# Side-chain swaps in a minibinder against a thioredoxin-like protein

The target was a thioredoxin-like fold domain-containing protein from Candidatus Hadarchaeia.

Target sequence: MADVRIEVFVAWPPTSQCKKLIDTVKKVVAEFGERIEVDIYYRGQPYPVEPTAGFIAARKTLFIPAILVDGKVLAEKELPTEETLREVIKNKLGVFT

Starting binder sequence: SRRRLIRLMERAIFIVDNIIAHLLDMYGDTDEVEEGERISKEIVRMIDAGADINVIQYRVLRLGRRLVRIVRGSEELRGLRRDLERQLRRVEN

Co-folded model of the target and the binder:
């Protein structure tokens, strides 16, 4: 059972920025192991899993690419940095000593 | 039917949004991209608010045809352009 859920919403077919976002998320999430669930959605395609209520509420008006953390929009249209994403995840997990 | 036309228009808007995302990636946040994004979101709001379906249809067709013209010469976007053209014909009947 994951402690944090990340939802990534991208174009179909994905743009290079969409692919970069996906790669950034996968790279950063690997630092935290199985504690993070990552779900990737493509605009206009069936969802592979049930989205969060927050994604459902926002999906019609989100700019792409977009990333949500625990059902709240972190960024849309512009990519977060690895550092920003890492810090958001750390704060959600409470993992500073 | 109204329900069927709404579904056809929503599918067209999905393709429009995908084209706009590619235009943004290729050319940046040009006036054309910003205007397309604004109009696309207005159409979604009109659908959700239950606005006059003929007004929504006009807006979808106008935006869709504009994007087809913008990307006409693009090999990268040929597939999306053809998908949009096909979907607009379905919206128009």
């Amino acid at each position: 059972m994951a402690d944090v859920r990340i939802e990534v919403f991208v174009a179909w077919p994905p743009t290079s920025q969409c692919k970069k976002l996906i790669d950034t998320v996968k790279k950063v999430v690997a630092e935290f192991g199985e504690r993070i669930e990552v779900d990737i959605y493509y605009r206009g395609q069936p969802y592979p899993v049930e989205p969060t209520a927050g994604f459902i509420a926002a999906r019609k008006t989100l700019f792409i690419p977009a990333i949500l953390v625990d059902g709240k929009v972190l960024a849309e249209k512009e990519l977060p940095t690895e550092e920003t994403l890492r810090e958001v995840i750390k704060n959600k997990l409470g993992v500073f000593t | 039917s109204r329900r069927r036309l709404i579904r056809l228009m929503e599918r067209a808007i999905f393709i429009v949004d995908n084209i706009i995302a590619h235009l943004l990636d290729m050319y940046g946040d040009t006036d054309e991209v910003e205007e397309g994004e604004r109009i696309s979101k207005e159409i979604v709001r009109m659908i959700d608010a239950g606005a006059d379906i003929n007004v929504i249809q006009y807006r979808v067709l106008r935006l869709g045809r504009r994007l087809v013209r913008i990307v006409r010469g693009s090999e990268e976007l040929r597939g999306l352009r053809r998908d949009l053209e096909r979907q607009l014909r379905r919206v128009e009947n």

Every structure and binding outcome described here was predicted computationally, and none was measured.

1. Benchmarked against the starting design, the L24->I variant ranked about equally for predicted binding. In binder helix 1, leucine had rested against target K77, whereas isoleucine only grazed it. That contact apparently contributed little, and L24 was retained.

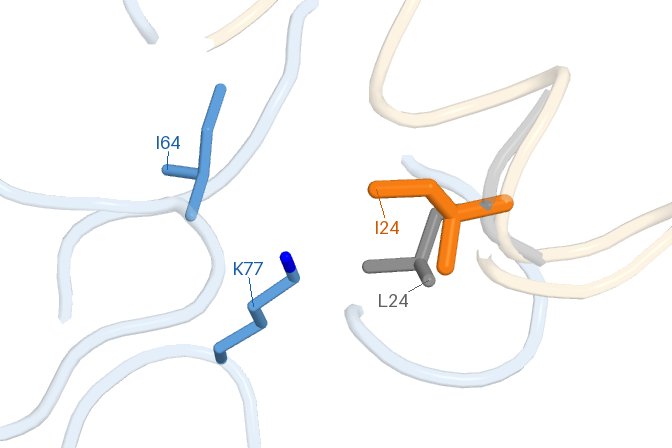
The L24->I swap beside target I64 and K77, with the old side chain in gray, the new one in orange and target residues in blue. Throughout, dashed lines are the polar contacts of just the one model drawn; the discussion ignores those that don't recur across predictions.

2. With N18->I engineered into helix 1, the binder was predicted to be a far looser partner. Asparagine had packed against target A11 and W12 and hydrogen-bonded to the backbone of W12 and R43. The variant could not be placed reliably, plausibly because a hydrocarbon side chain cannot make those bonds. N18 stayed.

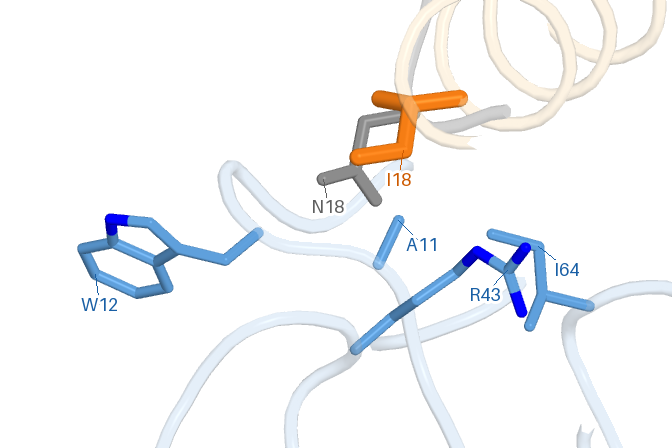
The N18->I swap with target A11, W12, R43 and I64.

3. The next swap, D17->W in helix 1, severely hurt modelled binding and was dropped. Tryptophan still lay against target R43 and also reached F63, but the aspartate's salt bridge to R43 was gone. Binder F14 lost contact with target G44, and binder K41 traded its hydrogen bond to target T61 for packing. The added aromatic surface seemingly could not repay these losses.

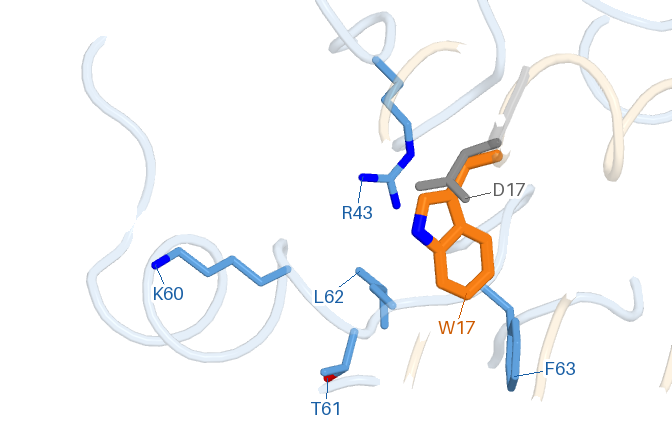
The D17->W swap with target R43, T61 and F63 among the residues shown.

4. For the L24->R variant, binding was expected to be stronger than the starting design's. Arginine packed against target K77, as leucine had. Elsewhere, binder K41 gained packing against target T61 and a hydrogen bond to the backbone of target L62, while binder D29 lost its salt bridge to K77. The longer side chain may have fitted better along K77 despite their shared charge. This became the best design so far.

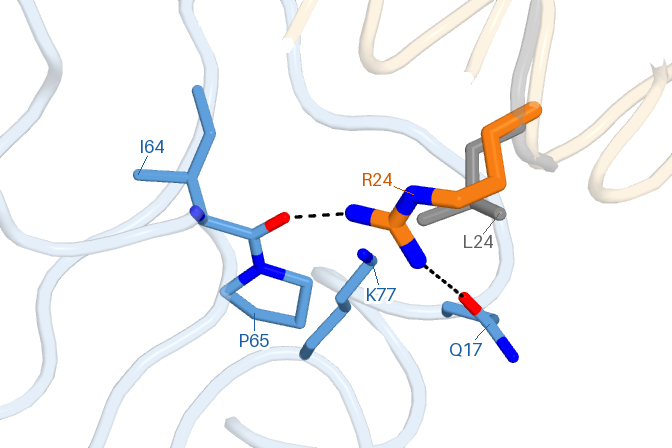
The L24->R swap with target Q17, I64, P65 and K77.

5. The modelled complex between the target and the R24->Y variant was about as tight as that of the best design so far. Tyrosine maintained contact with target K77, although binder K41 lost its newly gained contacts and binder N18 no longer packed against target R43. Neither those contacts nor a positive charge at position 24 therefore seemed essential. R24 was kept.

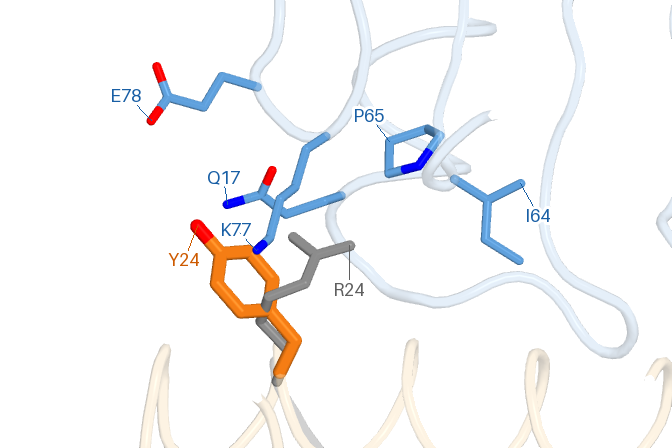
The R24->Y swap with target Q17, I64, P65, K77 and E78.

6. Compared with the best design so far, the E37->S variant ranked about level for predicted binding. In helix 2, glutamate had leaned on target F63 and formed a salt bridge with target K77. Serine merely brushed F63, but binder D29 recovered its own bridge to K77, which may have compensated. The swap was not carried forward.

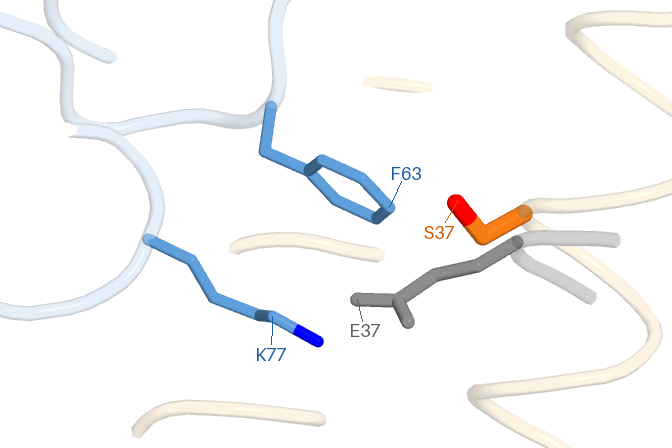
The E37->S swap with target F63 and K77.

7. Introducing R24->D made the binder a looser partner in the prediction, so R24 remained. The short aspartate only skimmed target Q17 and K77. Binder N18 lost its packing against target R43, and binder K41 its hydrogen bond to target L62, although binder D29 again paired with K77. Taken with the tyrosine result, this suggested that reach mattered more here than a charge complementary to K77.

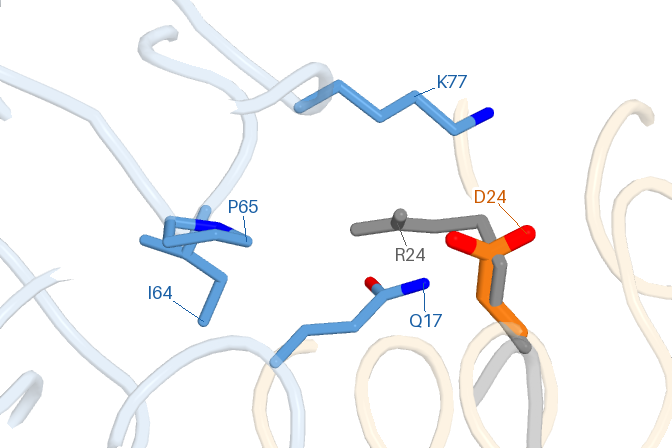
The R24->D swap with target Q17, I64, P65 and K77.

8. The F14->W swap in helix 1 left computed binding essentially unchanged. Both rings lay against target R43 and G44, and binder K41 now sat near the like charge of R43. A larger aromatic surface appeared to offer no advantage, and it was not adopted.

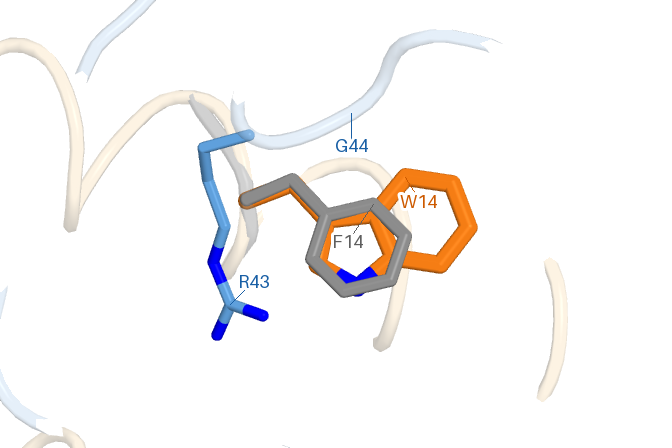
The F14->W swap with target R43 and G44.

9. For the N18->V variant, expected binding was far weaker than for the best design so far. Valine still touched target A11 and R43, but lost the packing against W12 and the hydrogen bonds to the backbone of W12 and R43. Nonpolar contact alone seemed a poor substitute for the amide, and N18 was retained.

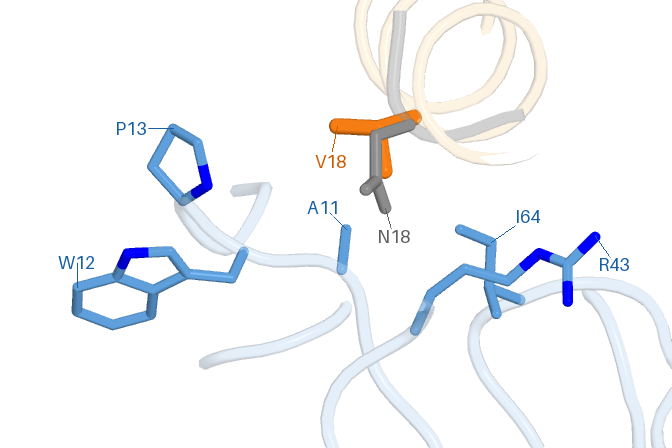
The N18->V swap with target A11, W12, P13, R43 and I64.

10. The R2->E variant was modelled to bind about as tightly as the best design so far. Neither residue, at the start of helix 1, made a consistent contact with the target, which probably explained why reversing the charge mattered so little. R2 stayed.

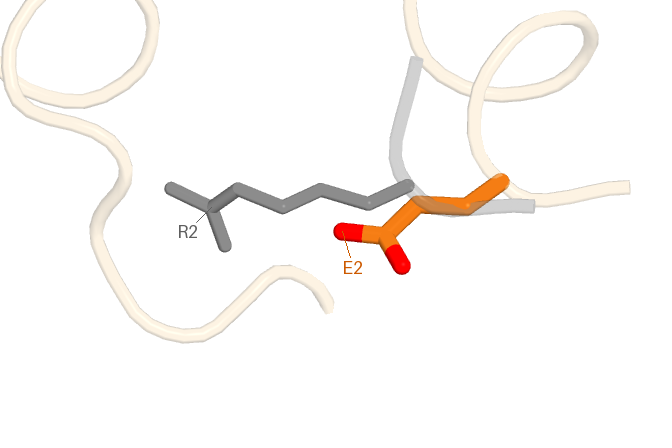
The R2->E swap, with no target residue near enough to be drawn.

11. Set against the best design so far, the N18->L variant ranked far lower for predicted binding and was discarded. No dependable binding arrangement emerged, so its contacts could not be assigned. Leucine resembles asparagine in size and branching, which pointed to the amide's hydrogen bonds as the likely missing feature.

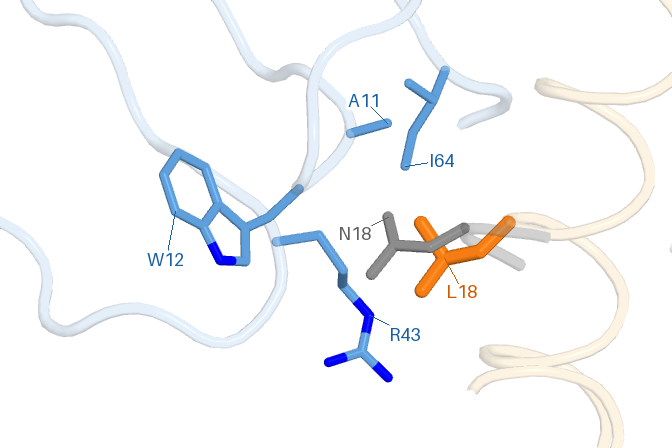
The N18->L swap with target A11, W12, R43 and I64.

12. With F14->R built in, the binder was predicted to hold the target more loosely. Arginine covered target R43 and G44 as phenylalanine had, so the packing partners did not explain the decline. A positive charge beside R43 may have been unfavorable. The swap was set aside.

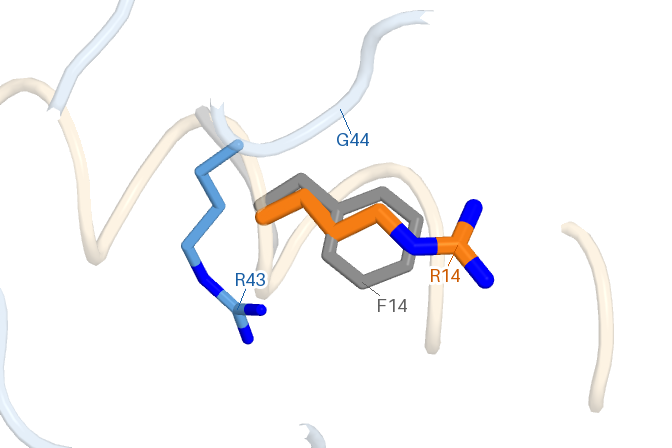
The F14->R swap with target R43 and G44.

13. At the same position, F14->D helped modelled binding. Aspartate preserved the contacts with target R43 and G44 and added a salt bridge to R43, although binder N18 stopped packing against that residue. Charge complementarity was the likely cause, since the neutral rings had been equivalent and arginine worse. This variant, carrying D14 and R24, became the best design so far.

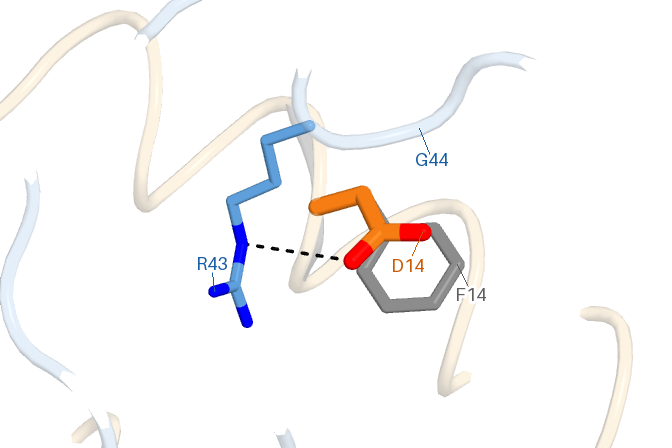
The F14->D swap with target R43 and G44.

14. For the M26->Q variant, binding was expected to be on par with the best design so far. This helix 1 position had no persistent target contact before or after the swap, so the added polarity presumably had nothing to engage. M26 was kept.

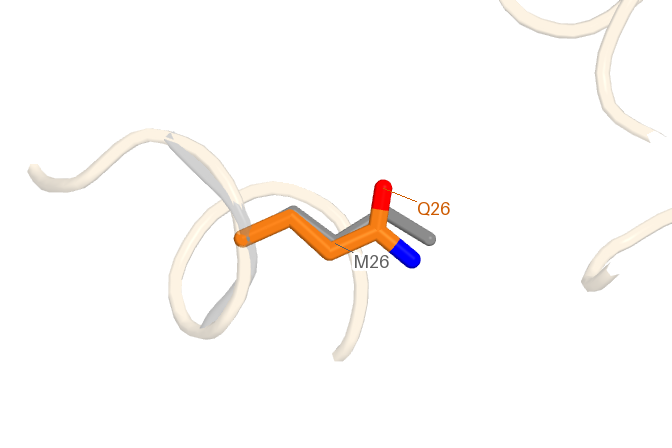
The M26->Q swap, with no target residue close enough to show.

15. The computed complex between the target and the V44->Q variant was about as tight as that of the best design so far. In helix 2, both valine and glutamine rested against target K60, suggesting that this contact tolerated a small nonpolar side chain or a longer polar one. V44 remained.

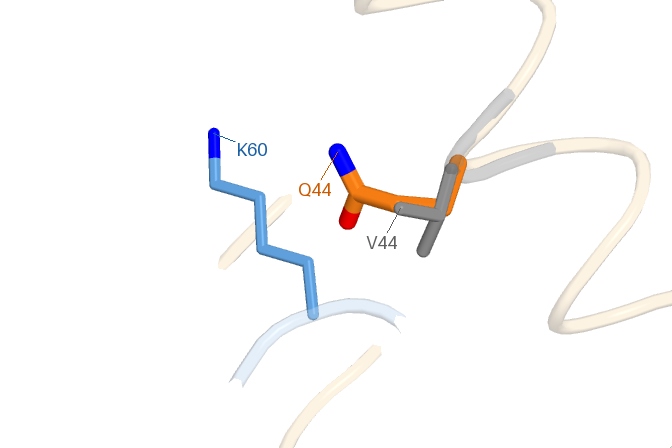
The V44->Q swap with target K60.

16. Benchmarked against the best design so far, the N18->D variant ranked far lower for predicted binding, and its placement on the target was uncertain. Aspartate has nearly the shape of asparagine, but carries a negative charge and lacks the amide's hydrogen-bond donor. The backbone of target W12 and R43 thus appeared to need a neutral partner able to both donate and accept. N18 was retained.

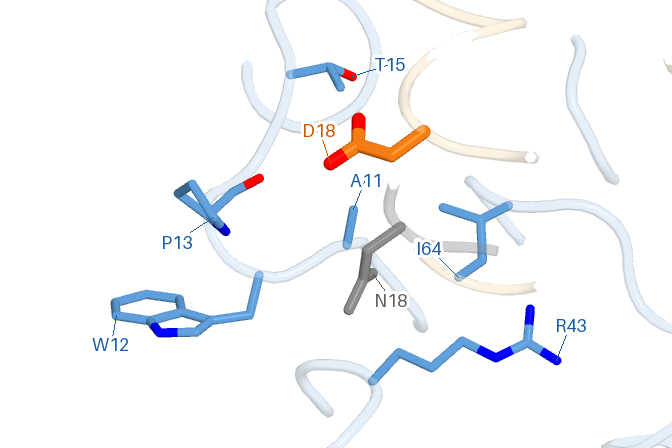
The N18->D swap with target A11, W12, P13, T15, R43 and I64.

17. Engineering N18->R into the binder gave a far looser predicted partner, with no trustworthy bound structure. Arginine can donate hydrogen bonds, but its long, charged side chain probably could not reproduce the fit of asparagine against target A11, W12 and R43. The swap was rejected.

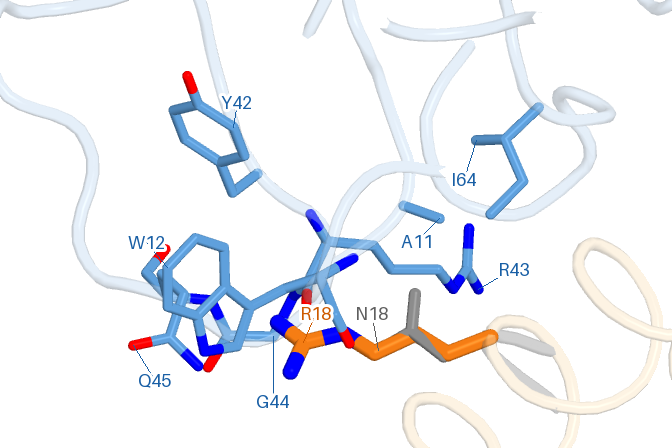
The N18->R variant laid onto the earlier design's pose, with target residues including A11, W12 and R43.

18. The K41->V swap in helix 2 made no appreciable difference to modelled binding. Valine kept the packing against target T61 and F63 but lost the lysine's hydrogen bond to the T61 backbone, which therefore seemed dispensable. K41 stayed.

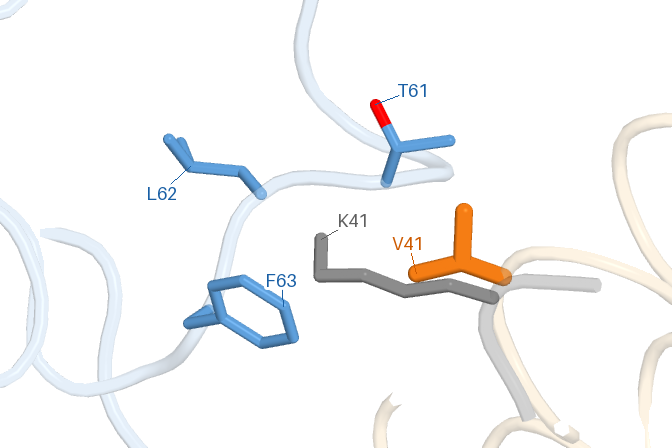
The K41->V swap with target T61, L62 and F63.

The best design overall was variant 13, which combined L24->R and F14->D. It ranked far above the starting design for predicted binding, and its interface was modelled with confidence.

Final binder sequence: SRRRLIRLMERAIDIVDNIIAHLRDMYGDTDEVEEGERISKEIVRMIDAGADINVIQYRVLRLGRRLVRIVRGSEELRGLRRDLERQLRRVEN

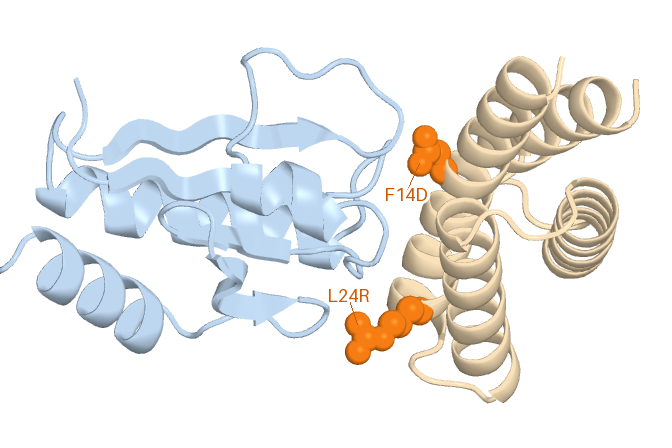
The final complex, with the target in pale blue, the binder in pale orange and the side chains from L24->R and F14->D as orange spheres.

Above all, the predictions favored asparagine at binder position 18, hydrogen-bonded to the loop backbone at target W12 and R43. Every replacement tried, whether nonpolar, acidic or basic, was far worse. They also favored acidic side chains around target R43, where binder D14 and D17 both formed salt bridges, and argued against arginine at 14 or tryptophan at 17. At binder position 24, they preferred a long side chain against target K77, either arginine or tyrosine, and disfavored aspartate. In the final model, R24 also hydrogen-bonded to the K77 backbone despite the nearby like charge.

Helix 2 was more permissive: single swaps at binder positions 37, 41 and 44, facing target K60, T61, F63 and K77, left predicted binding about the same, as did swaps outside the interface. The final model also placed binder A21 against target I64 and binder L80 against target P13. Binder H22 hydrogen-bonded to the target backbone at P13, binder D25 did so at S16 and Q17, and binder D48 formed a salt bridge with target K60. Those five binder positions were never varied, so their side-chain preferences remained untested.